The target is a nucleotidyltransferase family protein from Aquitalea.

Target sequence: MQSNALSLTAEQGVLLDRLDAILSAHPLLSPLLTYLEDVAPDCWLAAGAVRAAVWDHLHGYSPSLPAEIDIVYHATALDAADFEAELEHSLRGRFSQVSAWDIVNQATVHRWIAEATGKHWPPFISLLAALESWPETATAVAVRRSGCSLELIAPFGLDDLFAGVLRHNPARASVAVFHQRVTDKGWLHRWPDLIWHNGT

Starting binder sequence: GEEDVKKFEKQREHTVDFLQKFLDKVNSPESKLSDEKKSDYSEKAKNLLDELDDILDKYKANPDDEELKKKVKEKKEYIVLVFLYAPK

Predicted structure:
């Protein structure tokens, strides 16, 4: 049975190798990926920390130490809240330079979104499905270490990330939401070579 | 209508609970965010909730107004989907 996930082309394989090199040389993210493989192998480093590492590299900046780190996983297990608290506690002890951790079970987000908004999303069946909902294509990346390899979830591939393109993903977030987020995050100020794609 | 007003008020209560949990984490003794960043998050959360309450108050006064109903929905979804859910 063929997978309907994004296929790795030879071009995507080259970009994954570049990402692996950037992350392997990163003074915080390299040891973080190794630690997560050991203590929480189902958890993936995601979004802003990965994106910033690549955009810093593209701009010739020294690797910045991200202040806030997103970690995602997908589990239907009963004790997700206890797992998140325990993992965060250990991460704070091990990586004291990080200001905030955001560890989110993507399997259950639909429930609290329904409580807060009345909007009934189908439950995400996988991390891939969850990342398909994130507001920018370059944000929708997650990685984990697996031995010598870097594993990737990127429903929109790595092209926009490595091209420095800010592109709206319209799946769940409106264009107004995307525009406000770009402005609020200050991405074009920090990374002036980024290309803001104005279309959907 | 009046039934939608009640639903939005309940949803607002849940949104406030989630915003407060976020701010408790931001402001906890374990947080290493700068005072500037903590203040920025607190101010943004307050402004978003004030905006929601302003629109919700107008909708409660005119519950047949479909444009106000849409604005309540949109503001609430921004708070939940962007401020709280979307990754950094």
């Amino acid at each position: 049975m063929q997978s309907n996930a994004l296929s790795l082309t030879a071009e995507q394989g080259v970009l994954l190798d570049r990402l692996d090199a950037i992350l392997s040389a990163h003074p915080l993210l390299s040891p973080l990926l190794t630690y997560l493989e050991d203590v929480a192998p189902d958890c993936w480093l995601a979004a802003g920390a990965v994106r910033a590492a690549v955009w810093d590299h593209l701009h010739g900046y020294s690797p910045s130490l991200p202040a806030e780190i997103d970690i995602v996983y997908h589990a239907t297990a009963l004790d997700a809240a206890d797992f998140e608290a325990e993992l965060e506690h250990s991460l704070r002890g091990r990586f004291s330079q990080v200001s905030a951790w955001d560890i989110v079970n993507q399997a259950t987000v639909h429930r609290w979104i329904a409580e807060a908004t009345g909007k009934h999303w189908p439950p995400f069946i996988s991390l891939l499905a969850a990342l398909e909902s994130w507001p920018e294509t370059a944000t929708a990346v997650a990685v984990r270490r697996s031995g010598c390899s870097l594993e990737l979830i990127a429903p929109f591939g790595l092209d926009d990330l490595f091209a420095g393109v800010l592109r709206h993903n319209p799946a769940r977030a409106s264009v107004a939401v995307f525009h406000q987020r770009v402005t609020d995050k200050g991405w074009l100020h920090r990374w002036p070579d980024l290309i803001w794609h104005n279309g959907t | 209508g009046e039934e939608d007003v009640k639903k939005f008020e309940k949803q607002r209560e849940h949104t406030v609970d989630f915003l407060q949990k976020f701010l408790d984490k931001v402001n906890s003794p374990e947080s290493k965010l700068s005072d500037e960043k903590k203040s920025d998050y607190s101010e943004k959360a307050k402004n978003l909730l004030d905006e929601l309450d302003d629109i919700l108050d107008k909708y409660k006064a005119n519950p047949d107004d479909e444009e106000l109903k849409k604005k309540v929905k949109e503001k609430k979804e921004y708070i939940v989907l962007v401020f709280l859910y979307a990754p950094k």

All structures and binding effects described here are computed predictions, not measurements.

What happens when the binder receives Q11Y/E30K/P87F? The result is a predicted gain, and this mutant becomes the baseline. In helix 1, position 11 shifts from the target's A116 and T117 to T117 and G118, while loop position 30 keeps its backbone hydrogen bond to target R92. In the tail, proline lay against target A47, D70 and W134, whereas phenylalanine lies against E68, A100 and D102. The mutations came together, so none can claim the credit.

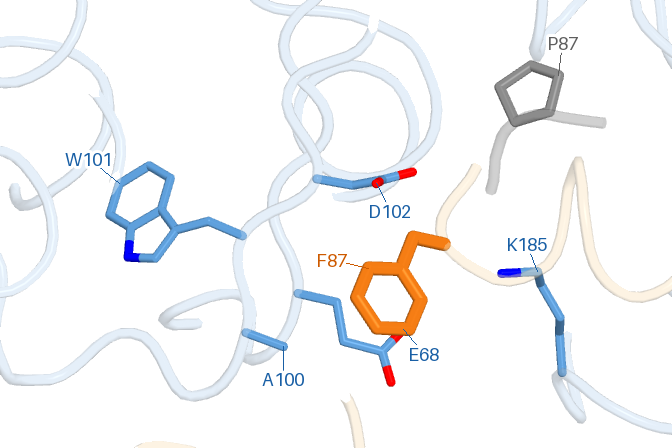
P87F near target E68, A100, W101 and D102, with the old side chain gray, the new one orange and target residues blue. Dashes in these pictures mark polar contacts in a single prediction; the text follows the consensus of the predictions, so the two can differ.

How does K30I/L33F/Y41V compare? It is predicted to be harmless but no better, so the baseline stays. In the loop, I30 touches target R92 without the hydrogen bond, F33 adds contact with target S99, and the binder's K32 loses its backbone bonds to that serine. Valine at 41, in helix 2, cannot keep tyrosine's hydrogen bond to target E68. The added packing may offset these losses.

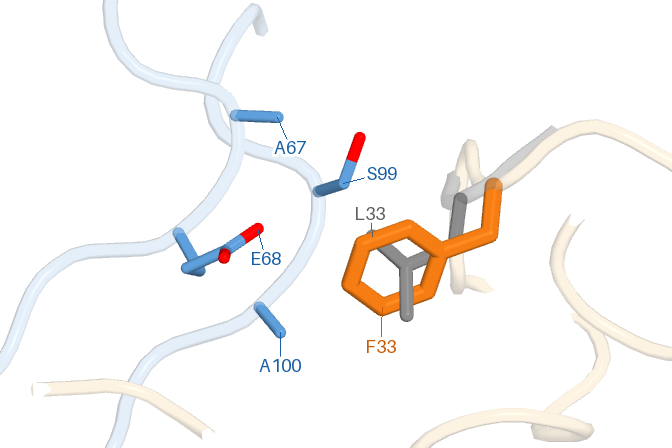
L33F beside target A67, E68, S99 and A100.

What does V82I do in helix 3? It is predicted to be helpful and is carried forward. Valine only grazed target V177, while isoleucine rests against both V177 and Q180. The extra carbon probably fills a small gap.

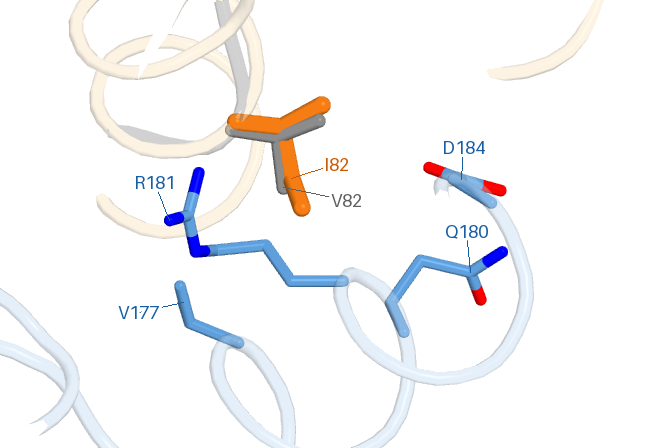
V82I with target V177, Q180, R181 and D184.

And Y78V, a turn earlier in that helix? Predicted binding hardly moves, and tyrosine stays. Valine gives up the hydrogen bond to target Q180 but still touches A176, V177 and Q180, suggesting that nonpolar contact is enough here.

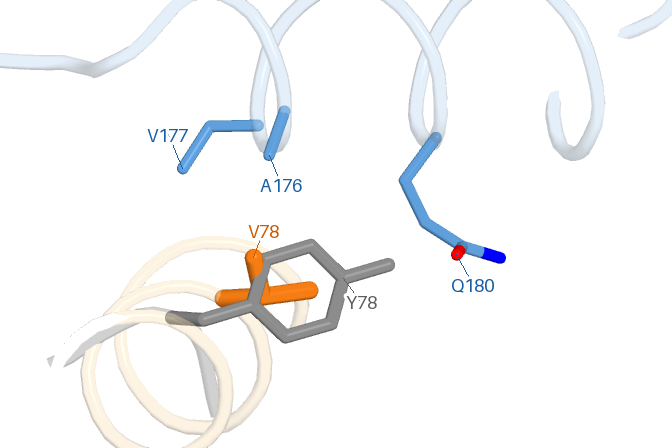
Y78V against target A176, V177 and Q180.

How does F18V/K32E/L81S fare? It brings a large predicted loss and is discarded. V18, in helix 1, still meets target W112 and A116. In the loop, however, K32 hydrogen-bonded to target S96 and S99, and glutamate only brushes them. In helix 3, serine keeps leucine's contact with target V177 but loses W121 and A173, nonpolar partners ill suited to a small polar group. Any of these mutations could contribute.

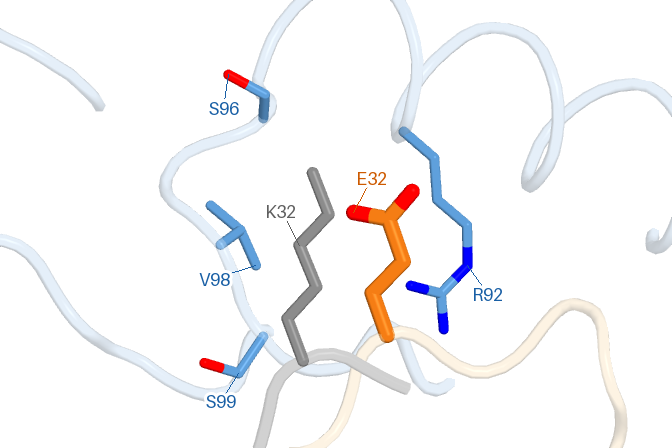
K32E near target R92, S96, V98 and S99.

What about K37Q/Y41A/V80Y? This set is predicted to be very harmful, leaving the baseline in place. Helix 2 lets go of target E68, losing K37's salt bridge and Y41's hydrogen bond. In helix 3, tyrosine adds target W112 and I113 to valine's contacts with A116 and T117. The E68 bonds also vanished harmlessly in K30I/L33F/Y41V, so crowding by the larger ring is a plausible suspect.

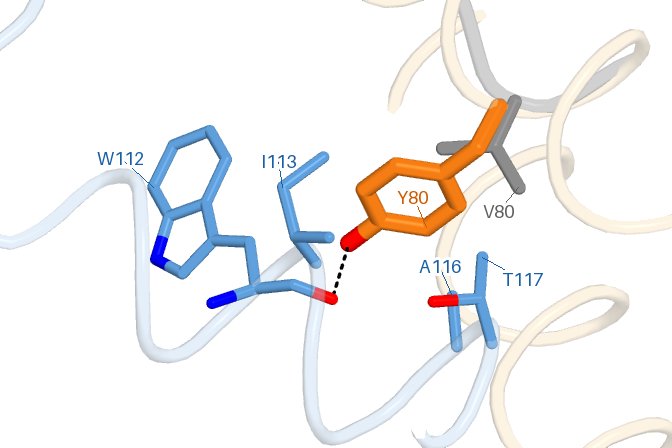
V80Y among target W112, I113, A116 and T117.

What follows from K32V alone? A predicted loss, so lysine stays. Valine still touches target S99, but the backbone bonds to it and the hydrogen bond to target S96 disappear. A side chain branched next to the backbone may reshape the loop. The S99 bonds alone may not explain the loss, since an earlier mutant shed them at no predicted cost.

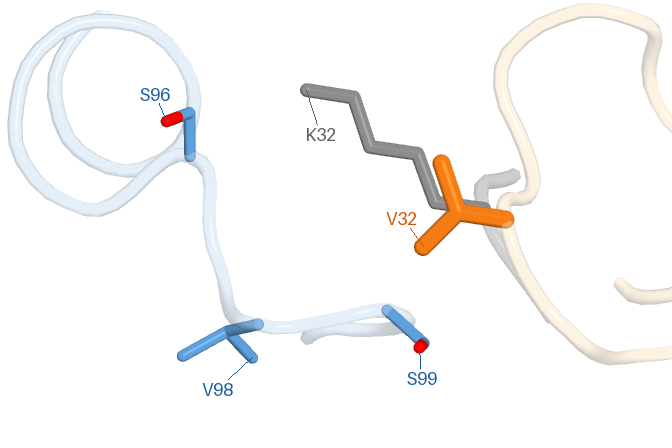
K32V beside target S96, V98 and S99.

How does F18I perform in helix 1? It is predicted to be harmful and is dropped. Both residues lie against target W112 and A116, so the contacts do not explain the result. Isoleucine's branching near the backbone may suit this helix less well.

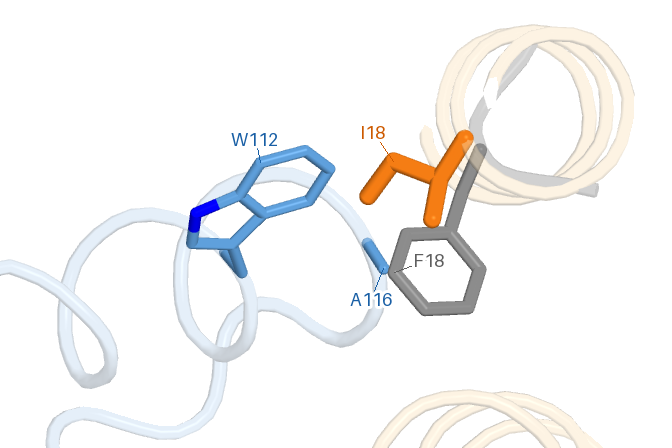
F18I facing target W112 and A116.

What comes of Y11F/K30L/F87M? The prediction is essentially unchanged, as is the baseline. F11 keeps target T117 and G118, so the hydroxyl seems dispensable. L30 keeps the hydrogen bond to target R92, which uses the binder's backbone and needs no lysine. M87 loses target W101 but retains E68, A100 and D102.

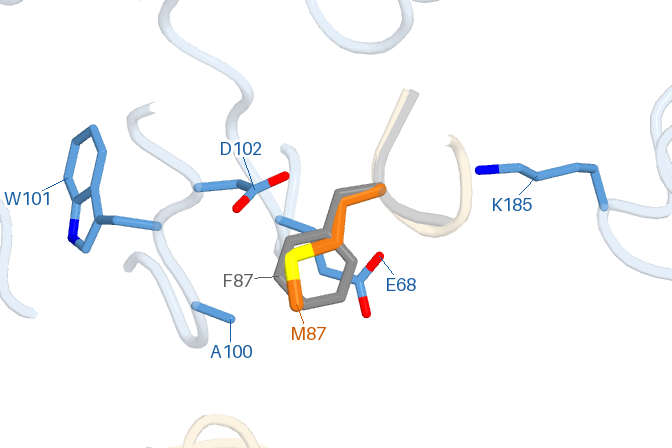
F87M with target E68, A100, W101, D102 and K185.

Where does F18L/L33I/Y78F land? It is level with the baseline in predicted binding and is not kept. L18 holds target W112 but not A116, and I33 holds target A100 but not E68 or S99. F78 preserves tyrosine's packing without the hydrogen bond to target Q180, again suggesting that this bond matters little.

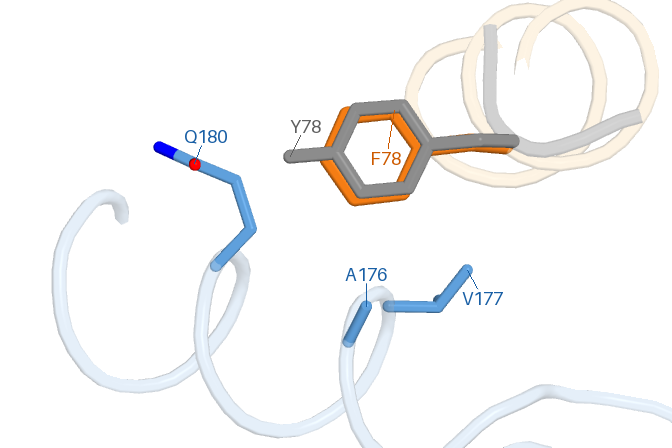
Y78F against target A176, V177 and Q180.

What is the effect of K32H/Y41M/I82W? The predicted loss is large, and the mutant is set aside. Histidine only skims target S99, without lysine's hydrogen bonds, and methionine makes no lasting contact where tyrosine bonded to target E68. W82 hydrogen-bonds to target D184 but abandons V177 and Q180. Tryptophan may be too bulky for isoleucine's niche, though its share of the loss is unknown.

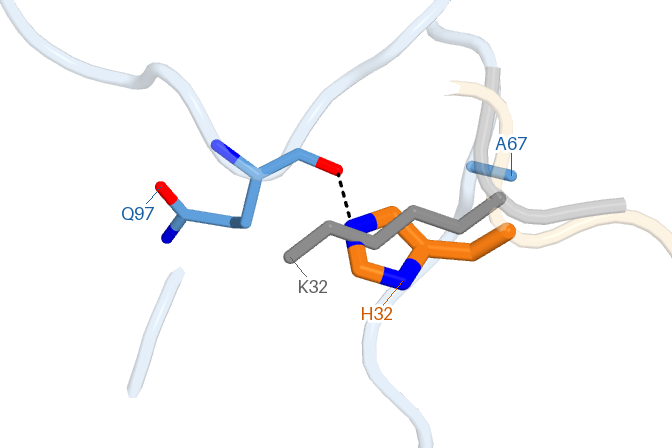
K32H with target A67 and Q97.

How does the binder respond to S31N/K73E/Y78F? It shows a predicted gain, and this is the new baseline. In the loop, serine merely brushed target R92 and S99, while asparagine settles against A100. Position 73, in helix 3, has no lasting target contact with either charge, and F78 again packs without the hydrogen bond to target Q180. The added loop contact could help, but nothing isolates it.

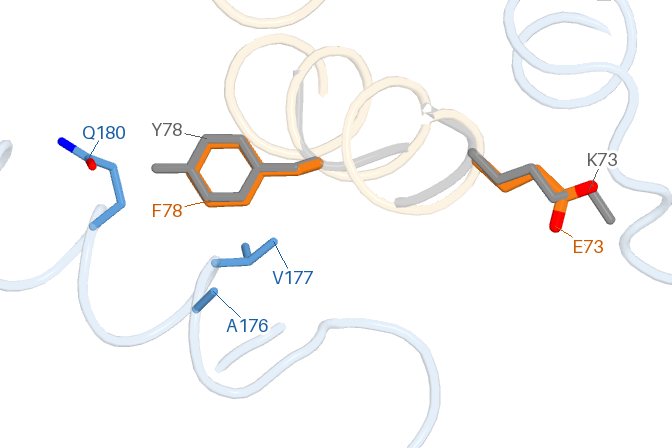
Y78F and K73E, with target A176, V177 and Q180.

What does K21R change in helix 1? Very little in predicted binding, so it is not adopted. Lysine had no consistent partner, whereas arginine lies against target W112 and forms a salt bridge with E115. An exposed charge pair may only repay the cost of shedding water and restraining a flexible side chain.

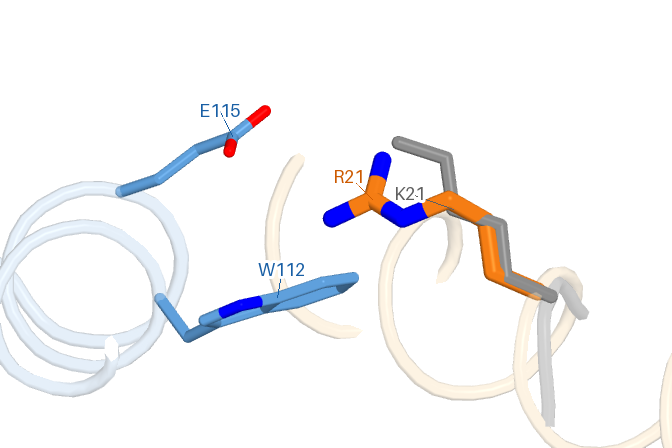
K21R next to target W112 and E115.

And F78Y/Y85Q/A86P, toward the binder's C-terminus? It is predicted to be severely harmful and is rejected. The complex cannot be modelled reliably, so the new contacts are unknown. Previously, Y85 lay against target W134 and P135, and the backbones of Y85 and A86 bonded to target R181 and K185. Earlier baselines carried Y78, which points toward the lost aromatic ring at 85, proline's constraint on the tail, or both.

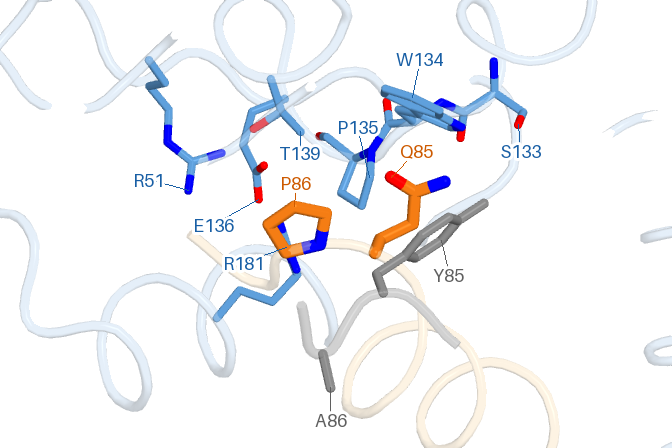
Y85Q and A86P laid onto the earlier pose, near target R51, W134, P135 and R181.

What happens with F87A in the tail? It is predicted to be harmless, with no gain to displace the baseline. Alanine touches only target D102, giving up E68, A100 and W101. Despite its broad contact, the ring appears to contribute little.

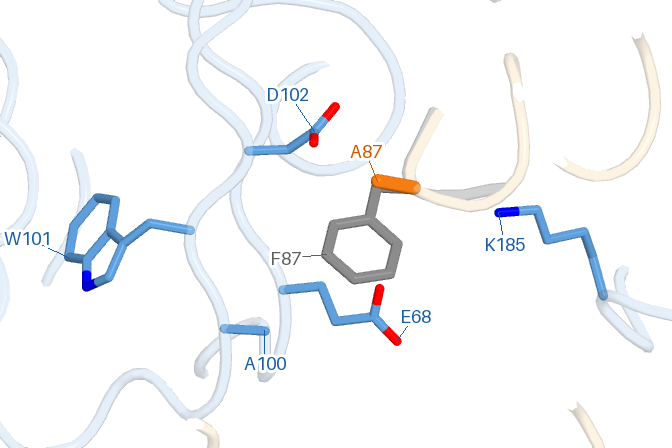
F87A near target E68, A100, W101 and D102.

How does H14Y/L33N/V80T turn out? It gives a predicted loss and goes no further. In helix 1, tyrosine still touches target E115 but loses histidine's hydrogen bond to its backbone and the contact with A116. N33 only grazes target E68, S99 and A100, where leucine sat firmly. T80 keeps valine's partners, target A116 and T117. The lost bond and the more polar side chains at 33 and 80 are all possible causes.

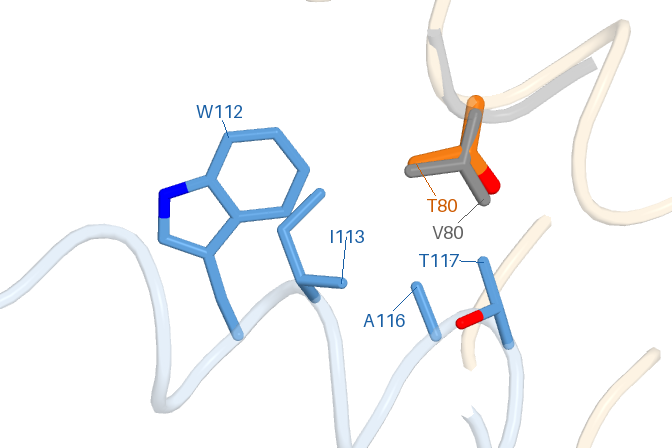
V80T with target W112, I113, A116 and T117.

What about Y11Q/N31S/K32G? No real change is predicted, and the baseline holds. Q11 returns to target A116 and T117, and S31 loses target A100, so neither Y11 nor N31 looks essential. Glycine loses the hydrogen bond to target S96 but keeps the backbone bonds to S99, unlike glutamate, valine or histidine. Loop shape may therefore matter more at 32 than charge.

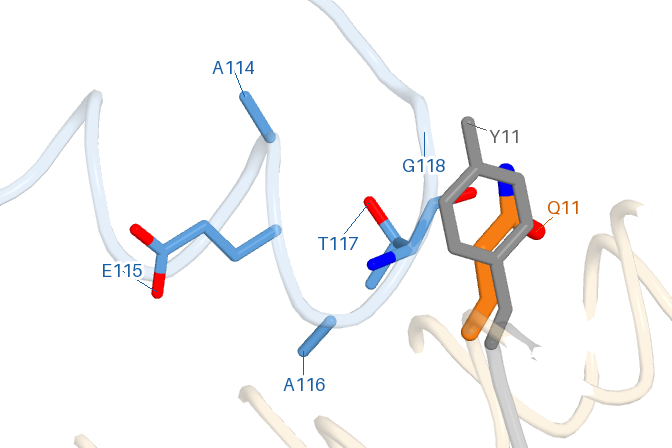
Y11Q along target A114 through G118.

What results from H14N/L48F/K76L? A predicted gain, and the mutations are kept. Asparagine preserves the hydrogen bond to the backbone of target E115, though it no longer touches A116. In helix 2, F48 reaches target Q180, where leucine had no lasting contact. In helix 3, L76 gives up lysine's hydrogen bond to target T117 and only brushes the surface. The new aromatic contact is a plausible contributor, but it was never tested alone.

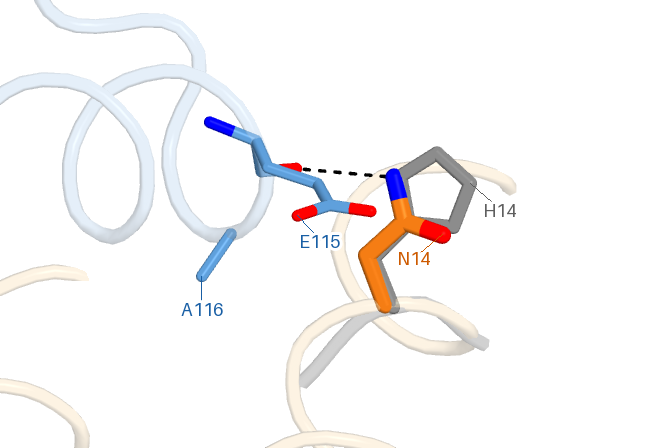
H14N beside target E115 and A116.

This last mutant is the best design overall, with a confidently modelled interface and a large predicted gain over the start. It carries Q11Y/H14N/E30K/S31N/L48F/K73E/K76L/Y78F/V82I/P87F.

Final binder sequence: GEEDVKKFEKYRENTVDFLQKFLDKVNSPKNKLSDEKKSDYSEKAKNFLDELDDILDKYKANPDDEELKKKVEEKLEFIVLIFLYAFK

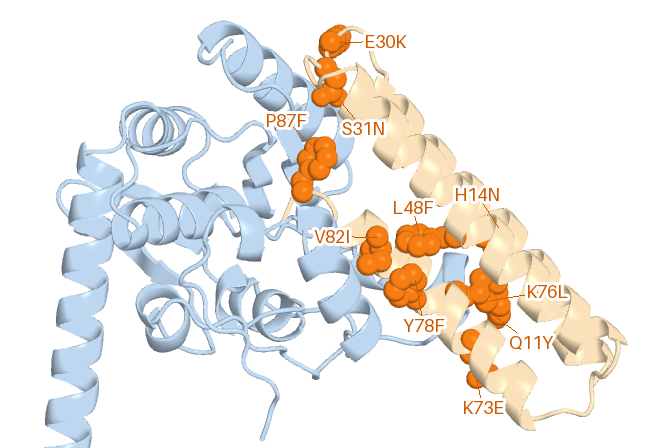
The final complex, target pale blue and binder pale orange, with side chains that differ from the start as orange spheres.

The predictions favor a binder whose helix 3 lays nonpolar side chains over the target's A173 to Q180 surface: phenylalanine, tyrosine or valine at 78, leucine at 81 and isoleucine at 82, the only single mutation with a predicted gain. The best design also keeps Y85 against target W134 and P135, with the tail's backbone bonded to target R51, R181 and K185.

Along the target's W112 to T117 helix, they favor valine at binder position 80, phenylalanine or leucine at 18, and a hydrogen-bonding asparagine or histidine at 14. Near target S99, they favor lysine or glycine at binder position 32 and a nonpolar residue at 33. Binder positions 11, 21, 30 and 87 are more forgiving.

The clearest mutations to avoid are F18I and K32V. Bulky aromatics at 80 or 82, polar residues at 33 or 81, and Y85Q/A86P also accompany predicted losses, though only in combinations that leave the individual blame uncertain.